# Side-chain changes in a minibinder against a Pirellulaceae bis(5'-nucleosyl)-tetraphosphatase

The target, bis(5'-nucleosyl)-tetraphosphatase [asymmetrical]: MSNRTVVYAAGVLLLTRDEPRKFLLMRHSDRWDLPKGHAEKGEHAYQTALREMEEETGISASEVQLDPGFRYRSTYEVTYRKQPGEVFEKRVTFFLGWIDRPVDIICTEHPESGWIQWHPPHQIQAQAIDPLLQAVAEYLEGSKTEG

The 91-residue starting binder: SILELVRELDPNATDEELRDIIMRLYREAQEQAKGSDPAESTKIIDTLLYSLYDLHEEVRNGEITAEQFKRKAEAAGREFDRAMEELLRRQ

A model of the two together, with the target as the first chain:
Amino acid sequence: MSNRTVVYAAGVLLLTRDEPRKFLLMRHSDRWDLPKGHAEKGEHAYQTALREMEEETGISASEVQLDPGFRYRSTYEVTYRKQPGEVFEKRVTFFLGWIDRPVDIICTEHPESGWIQWHPPHQIQAQAIDPLLQAVAEYLEGSKTEG
Amino acid sequence: SILELVRELDPNATDEELRDIIMRLYREAQEQAKGSDPAESTKIIDTLLYSLYDLHEEVRNGEITAEQFKRKAEAAGREFDRAMEELLRRQ
Repeated sequence: MSNRTVVYAAGVLLLTRDEPRKFLLMRHSDRWDLPKGHAEKGEHAYQTALREMEEETGISASEVQLDPGFRYRSTYEVTYRKQPGEVFEKRVTFFLGWIDRPVDIICTEHPESGWIQWHPPHQIQAQAIDPLLQAVAEYLEGSKTEG
Repeated sequence: SILELVRELDPNATDEELRDIIMRLYREAQEQAKGSDPAESTKIIDTLLYSLYDLHEEVRNGEITAEQFKRKAEAAGREFDRAMEELLRRQ
């Protein structure tokens, strides 16, 4: 049996209800990312996602409605500087969150975060971002046909 | 009813089948919550839906048995019924 340590994380892709529709990305110095972070003891993934969103953006969970029909899961190997030589299995869950309109962001860790116009298909970052945006685009198209 | 929908959830359901049940539960739960405080009802509804998502992940990963899944899913449905009844009584 594998003894590889599993770490859990969760995050939210925020989409606006208003037009033009926008979504939120956090700009790191060398990459794009979403509001996300590691789970704390006793949290369901959606609680982790909403807590990390609030911490990183200042957007309150009360302003966001999670879409109950969408989850995106990703698993990959990671290493951490504080545990050199150890490989972890990181399991990340992303939720889709709806907010009425773009709001000002209180960015603490991601300089140049911002609202980007929703025009799928997107070619922003092949790693981690574009596949998620495509999955959301496909989900939204399927929801239109089912009512 | 919520319990009838919860009982339809197969431990071996695909992601699409799970989502279908979750969306039907969501619509039923929203209908029951009409007229209640939205903040309170959202908490009750989210607890149900995401407990079921978590339980399905656990059974898929072999962390719980199919029998445990069914018992825990029904318990989540009964807790929804209890919490929603209490909320509506206070309104």

The site centred on the target loop from Gln65 to Arg71, flanked by target His44, Tyr46 and the strand residues Arg73 and Phe95. Binder helix 2 lay against target Pro68 and Gly69, while helix 3 reached across the loop to its flanks.

All structures and outcomes here were computed, and none was measured experimentally. Each step was compared with the template, meaning the best design up to that point. Changes always refer to binder residues.

## Step 1: Arg19 to Glu

With Arg19 to Glu, the binder was predicted to hold the target far more loosely. The helix 2 arginine had rested against target Gly69, and the variant could not be placed reliably. A shorter, acidic side chain may have suited this loop poorly.

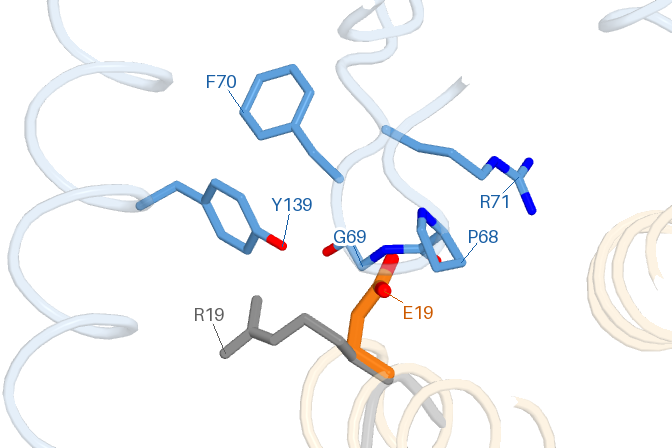
Arg19 to Glu overlaid on the template's pose near target Gly69 and Phe70, with the old side chain gray, the new one orange and target residues blue. In every panel, a dashed line is a polar contact in that particular model; a bond that most other predictions lack is treated as absent in the text.

## Step 2: Tyr26 to Met and Arg60 to Asp

Tyr26 to Met with Arg60 to Asp likely made a looser binder. On helix 2, Met26 still touched target Pro68. On helix 3, Asp60 turned a like-charge approach to target Arg73 into a salt bridge, but binder Glu57 lost its own bridge to that arginine. Either change could have been responsible.

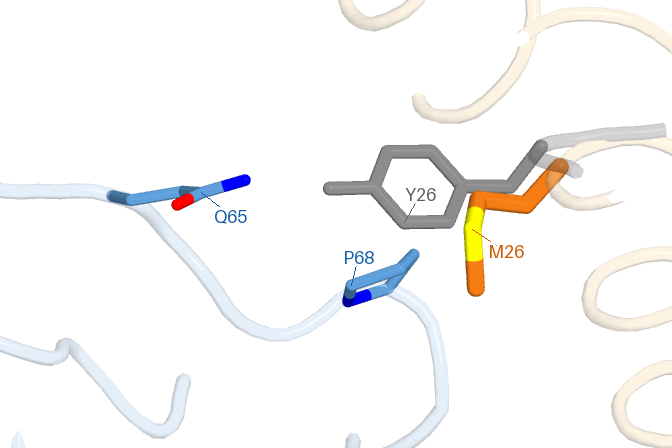
Tyr26 to Met beside target Gln65 and Pro68.

## Step 3: Tyr53 to Lys

After Tyr53 to Lys, the binder likely bound much more loosely. This helix 3 tyrosine had hydrogen-bonded to the backbone of target Pro68 and leaned on target Arg71. The variant had no dependable pose, perhaps because it replaced a ring with a positive charge beside an arginine.

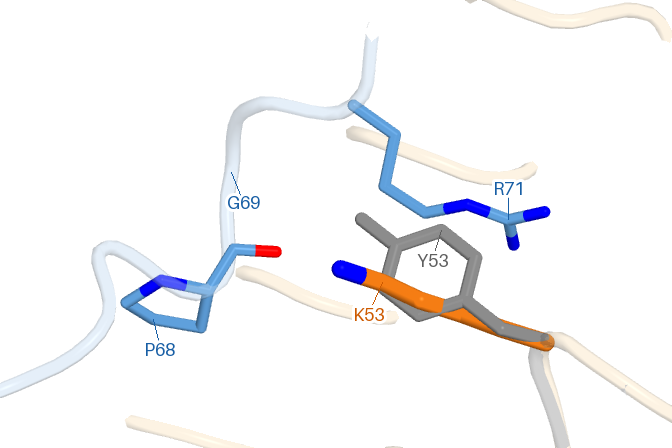
Tyr53 to Lys overlaid on the template's pose near target Pro68 and Arg71.

## Step 4: Tyr50 to Val and Asp54 to Phe

Tyr50 to Val and Asp54 to Phe, both within helix 3, strongly disfavored predicted binding. Tyr50 had nestled against target Tyr46, Leu66 and Phe95, and Asp54 had hydrogen-bonded to target His44. No convincing complex emerged, and the two effects could not be separated.

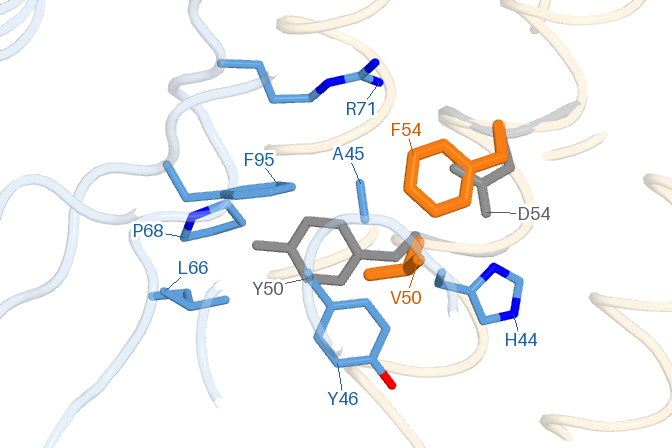
Tyr50 to Val and Asp54 to Phe overlaid on the template's pose near target His44, Tyr46 and Phe95.

## Step 5: Asp54 to Tyr

Asp54 to Tyr alone left the template the far better predicted binder. The aspartate's contact with target His44 gave way to an uncertain binding mode. Both variants with a ring at position 54 had now behaved this way, suggesting that bulk was unwelcome there.

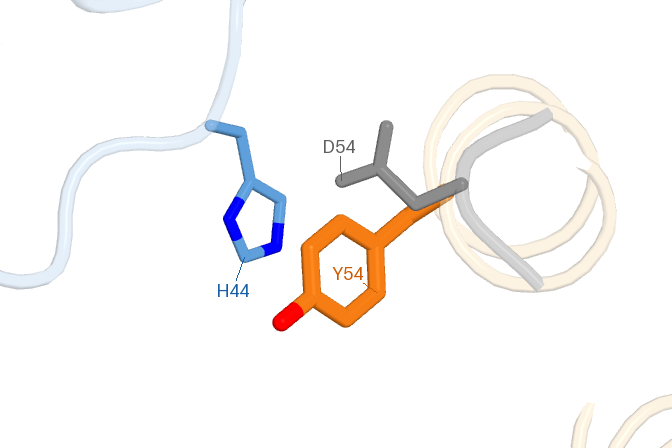
Asp54 to Tyr beside target His44.

## Step 6: Ile22 to Met

The Ile22 to Met variant came out about level in predicted affinity and was not kept. Ile22, on helix 2, had touched target Pro68, whereas methionine found no lasting partner. That contact apparently contributed little.

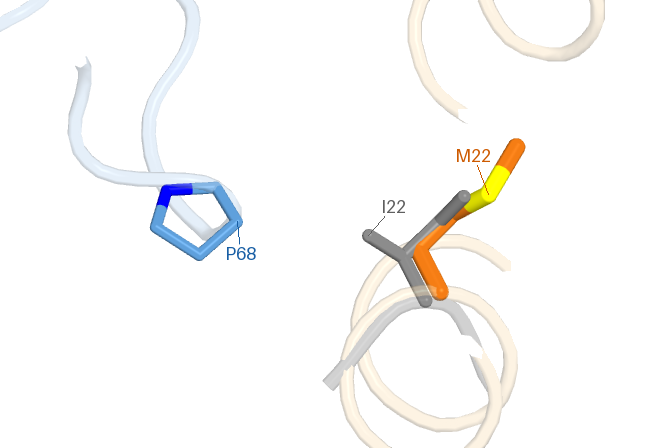
Ile22 to Met beside target Pro68.

## Step 7: Asp46 to Tyr

With Asp46 to Tyr, the binder was predicted to hold the target more tightly, and it became the template. The helix 3 aspartate had touched only target Tyr46. The tyrosine also reached target Leu66 and hydrogen-bonded to its backbone, plausibly gaining from both ring and hydroxyl.

Nearby, binder Lys43 and Thr47 gained hydrogen bonds to target Tyr46. In exchange, binder Asp15 lost target Arg73, and binder Asp54 lost target His44.

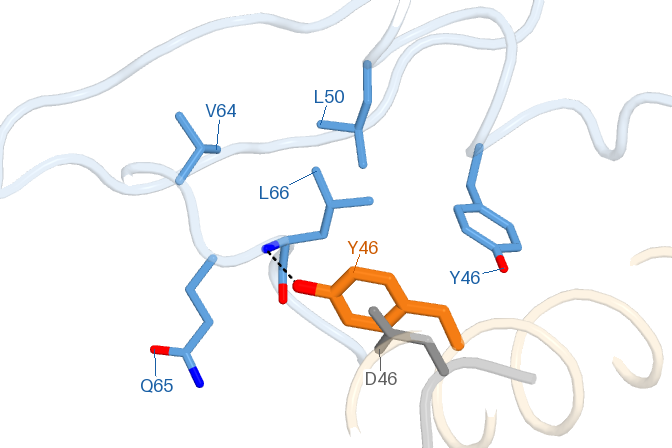
Asp46 to Tyr among target Tyr46, Gln65 and Leu66.

## Step 8: Tyr50 to Leu

Tyr50 to Leu likely made a much looser binder. In this template, Tyr50 contacted target Tyr46, Leu66 and Phe95 and hydrogen-bonded to the backbone of target Asp67. Leucine retained only Phe95, suggesting that a purely hydrophobic side chain was not enough here.

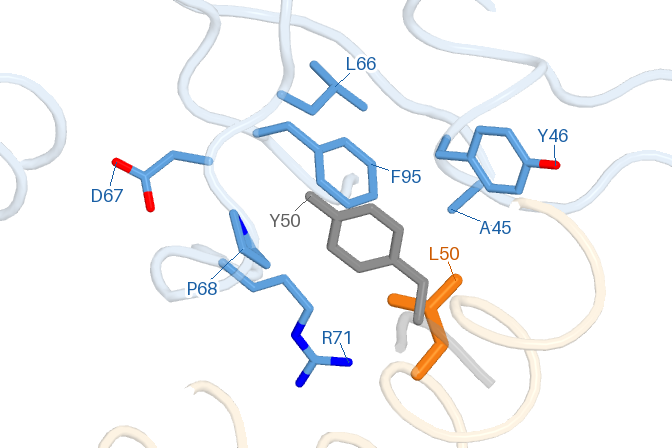
Tyr50 to Leu among target Tyr46, Leu66, Asp67 and Phe95.

## Step 9: Tyr46 to Leu and Glu57 to Gly

After Tyr46 to Leu and Glu57 to Gly, the binder likely bound far more loosely. Leucine stayed against target Tyr46 and Leu66 but lacked the hydroxyl for the backbone hydrogen bond. Glycine gave up salt bridges to target Arg71 and Arg73 and may also have destabilized helix 3. The share of each change was unclear.

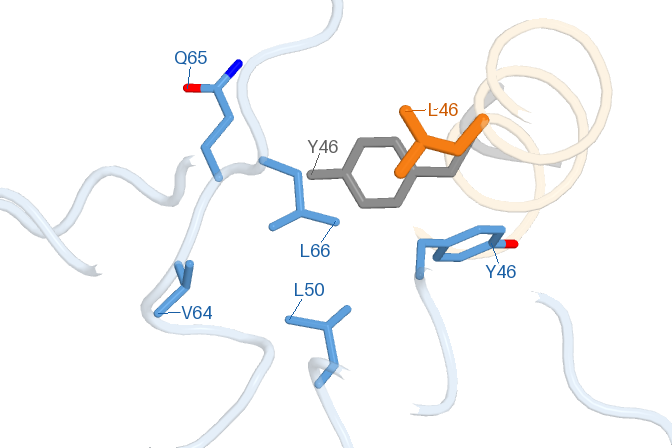
Tyr46 to Leu among target Tyr46, Gln65 and Leu66.

## Step 10: Tyr50 to Asp

Tyr50 to Asp, in the middle of the interface, favored predicted binding and was carried forward. Aspartate gave up target Leu66 and Phe95 and sat against target His44 and Tyr46. It hydrogen-bonded to the backbone of target Ala45 and Tyr46 and formed a salt bridge with target Arg71.

Those backbone groups lay at the start of a target helix, where free amide NH groups often welcome a carboxylate. A spot that had held an aromatic ring thus seemed to reward polar bonding, which leucine could not supply.

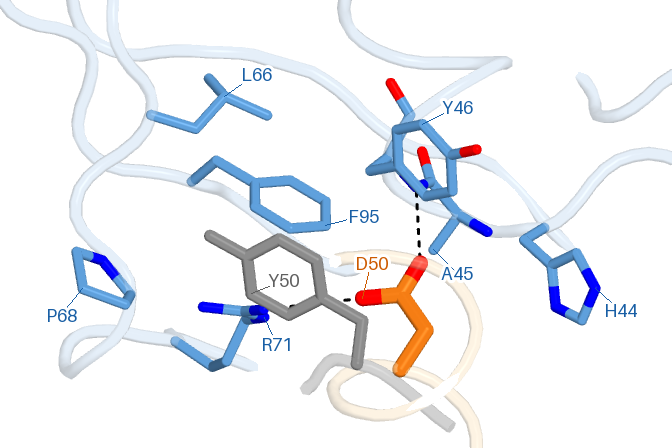
Tyr50 to Asp among target His44, Ala45, Tyr46 and Arg71.

## Step 11: Ile22 to Met and Asp50 to Asn

Ile22 to Met with Asp50 to Asn left the template the better predicted binder. Position 22 only grazed target Pro68 either way. Asn50 hydrogen-bonded to target His44 but lost the backbone bonds and the bridge to target Arg71. Since Met22 had been neutral on an earlier template, the missing charge was the likelier cause.

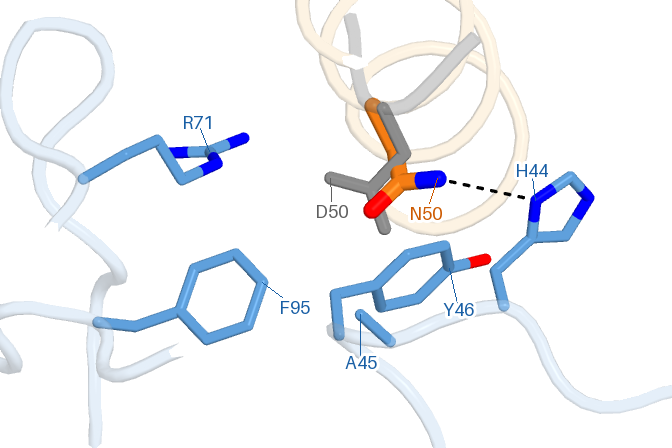
Asp50 to Asn among target His44, Ala45, Tyr46 and Arg71.

## Step 12: Thr47 to Ala

The Thr47 to Ala variant showed roughly equal predicted affinity, so threonine stayed. Alanine preserved this helix 3 contact with target His44 but dropped the hydrogen bond to target Tyr46, which therefore looked dispensable.

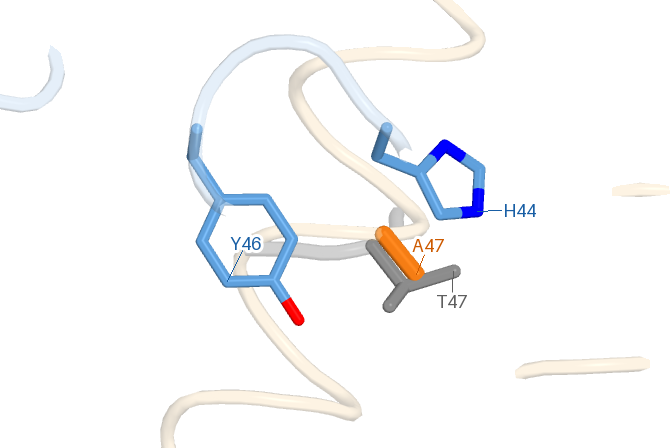
Thr47 to Ala beside target His44 and Tyr46.

## Step 13: Glu63 to Phe

With Glu63 to Phe, the binder was expected to hold the target more loosely. Glu63, in the loop after helix 3, had formed a salt bridge with target Arg91, while phenylalanine found no stable contact. Binder Tyr53 also lost a backbone hydrogen bond with target Arg73. Both losses may have mattered.

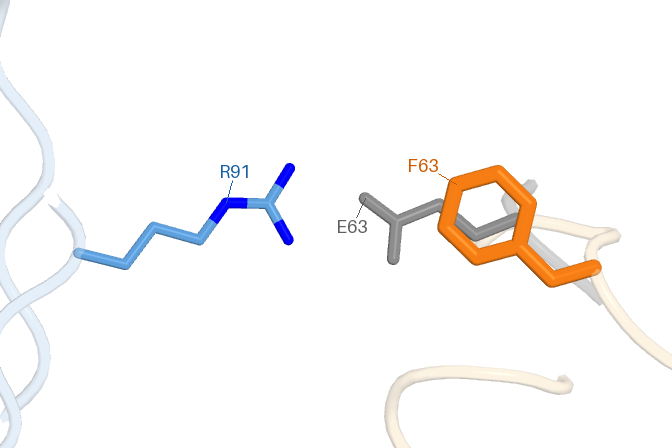
Glu63 to Phe beside target Arg91.

## Step 14: Tyr46 to Val

Tyr46 to Val likely made a far looser binder. Valine still met target Tyr46 but lost the packing on target Leu66 and the hydrogen bonds to target Gln65 and the Leu66 backbone. This single change suggested that the position needed tyrosine's length and polar tip.

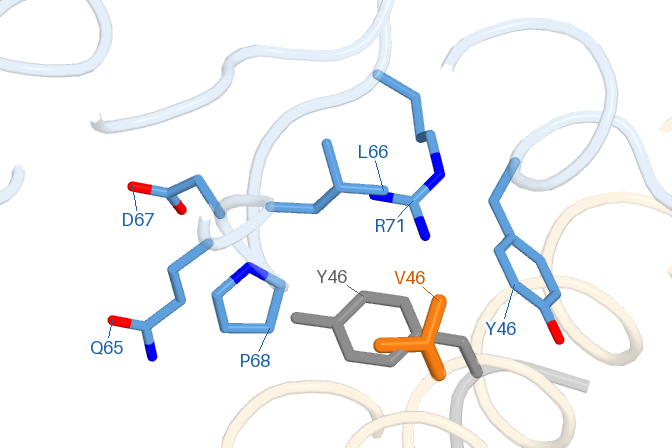
Tyr46 to Val among target Tyr46, Gln65 and Leu66.

## Step 15: Met23 to Asn and Tyr26 to Val

After Met23 to Asn and Tyr26 to Val, the binder likely bound much more loosely. Both helix 2 residues had covered target Pro68. Asn23 lost that contact, while Val26 kept it without tyrosine's hydrogen bond to target Gln65. Thinner cover over the proline was a plausible cause, though neither change was isolated.

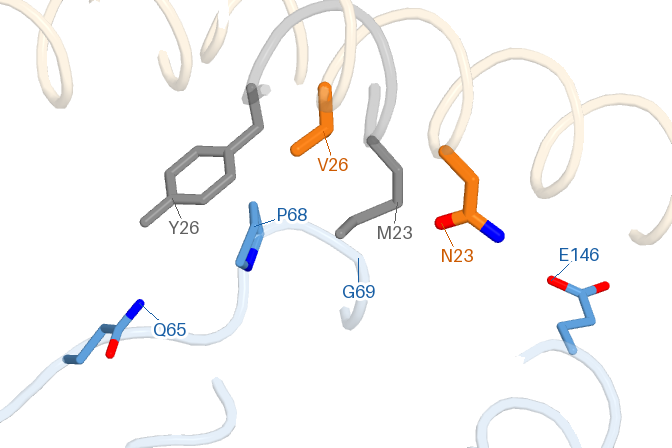
Met23 to Asn and Tyr26 to Val near target Gln65, Pro68 and Gly69.

## Step 16: Ile22 to Leu and Glu57 to Tyr

Ile22 to Leu with Glu57 to Tyr favored predicted binding, and both entered the template. Glu57 had by now only brushed target Arg73. Tyr57 lay against target Arg73 and Arg91 and hydrogen-bonded to target Thr75, consistent with the way aromatic rings often stack on arginines.

Leu22 remained marginal, but binder Arg19 gained contact with target Phe70 and a hydrogen bond to the backbone of target Arg71. Binder Tyr26, Lys43 and Thr47 lost hydrogen bonds. Although Tyr57 made the more obvious contacts, the credit belonged to the pair.

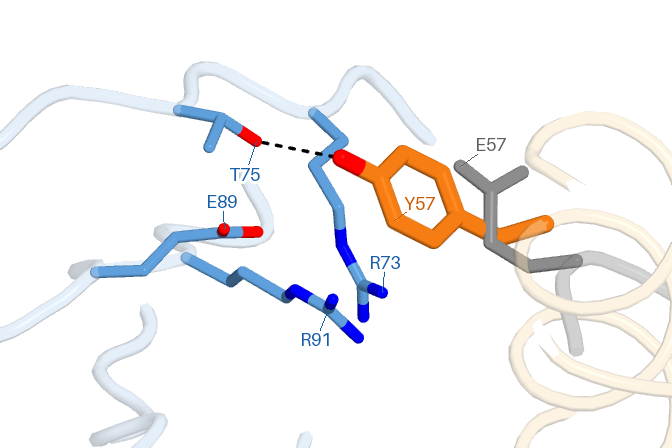
Glu57 to Tyr among target Arg73, Thr75 and Arg91.

## Step 17: Glu63 to Arg

Glu63 to Arg roughly matched the template in predicted binding and was not adopted. Glutamate had paired with target Arg91 while sitting near target Glu89. Arginine paired with Glu89 while sitting near Arg91, so attraction and repulsion apparently just traded places.

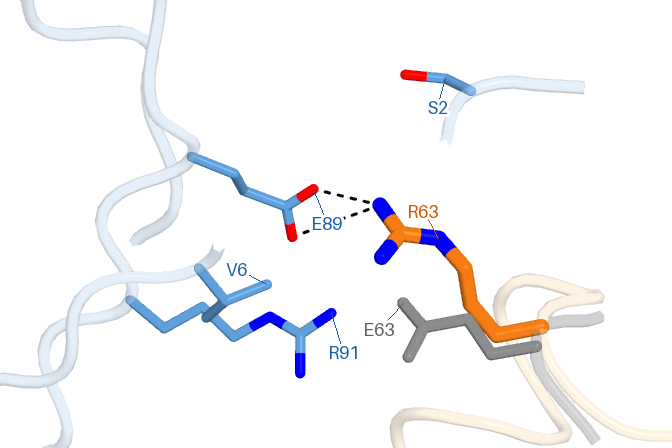
Glu63 to Arg beside target Glu89 and Arg91.

## Step 18: Tyr26 to Glu and Leu49 to Val

The variant combining Tyr26 to Glu and Leu49 to Val showed a large loss of predicted affinity. Glu26 still touched target Pro68, but Val49 on helix 3 scarcely reached the proline that leucine had covered. Binder Arg19 also lost target Phe70 and Arg71. Either the added charge or the reduced nonpolar surface could have contributed.

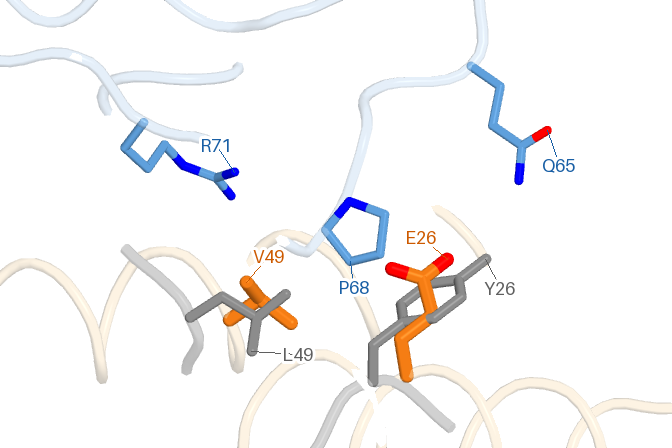
Tyr26 to Glu and Leu49 to Val near target Gln65, Pro68 and Arg71.

## Step 19: Tyr26 to Leu

With Tyr26 to Leu, the binder was predicted to hold the target far more loosely. Leucine still contacted target Pro68, yet binder Arg19 again lost target Phe70 and Arg71. Every replacement at position 26 had kept the proline contact in a poorer design, suggesting that the aromatic face itself mattered, perhaps by seating helix 2.

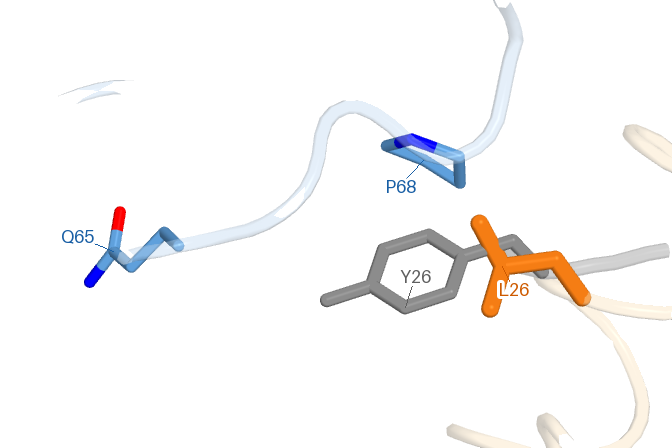
Tyr26 to Leu beside target Gln65 and Pro68.

## The resulting design

The best design came from step 16 and carried Ile22 to Leu, Asp46 to Tyr, Tyr50 to Asp and Glu57 to Tyr. It was predicted to bind far better than the start, with a confidently modelled interface.

Its sequence: SILELVRELDPNATDEELRDILMRLYREAQEQAKGSDPAESTKIIYTLLDSLYDLHYEVRNGEITAEQFKRKAEAAGREFDRAMEELLRRQ

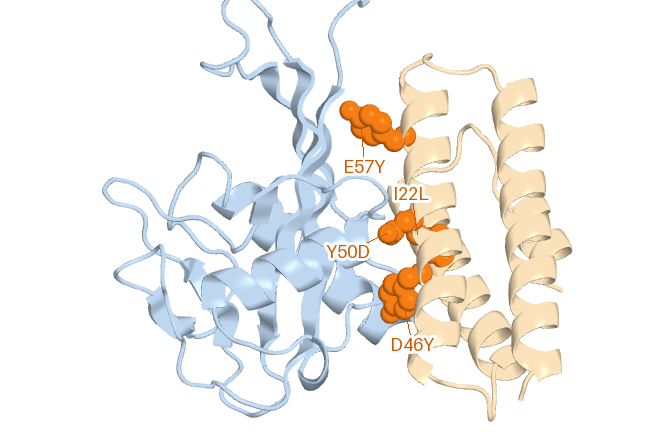
The final complex, with the target pale blue, the binder pale orange and side chains that differ from the start as orange spheres.

## What this target wanted from a binder

On binder helix 3, the predictions favored tyrosine at 46 to reach target Gln65 and Leu66, and aspartate at 50 to engage the target's Ala45 and Tyr46 backbone and Arg71. They also favored tyrosines against the target's arginines at binder positions 53 and 57, although Tyr57 was only introduced together with Leu22.

Around target Pro68 and Gly69, they favored keeping binder Tyr26 and Arg19, with nonpolar Met23 and Leu49 supported only by paired changes. Binder positions 22 and 47 tolerated the modest swaps tried, and 63 accepted either charge.

The predictions argued against aliphatic residues at binder positions 46 and 50, removing the charge at 50, and removing the ring at 26. They also disfavored glutamate at 19, lysine at 53, an aromatic residue at 54 and phenylalanine at 63.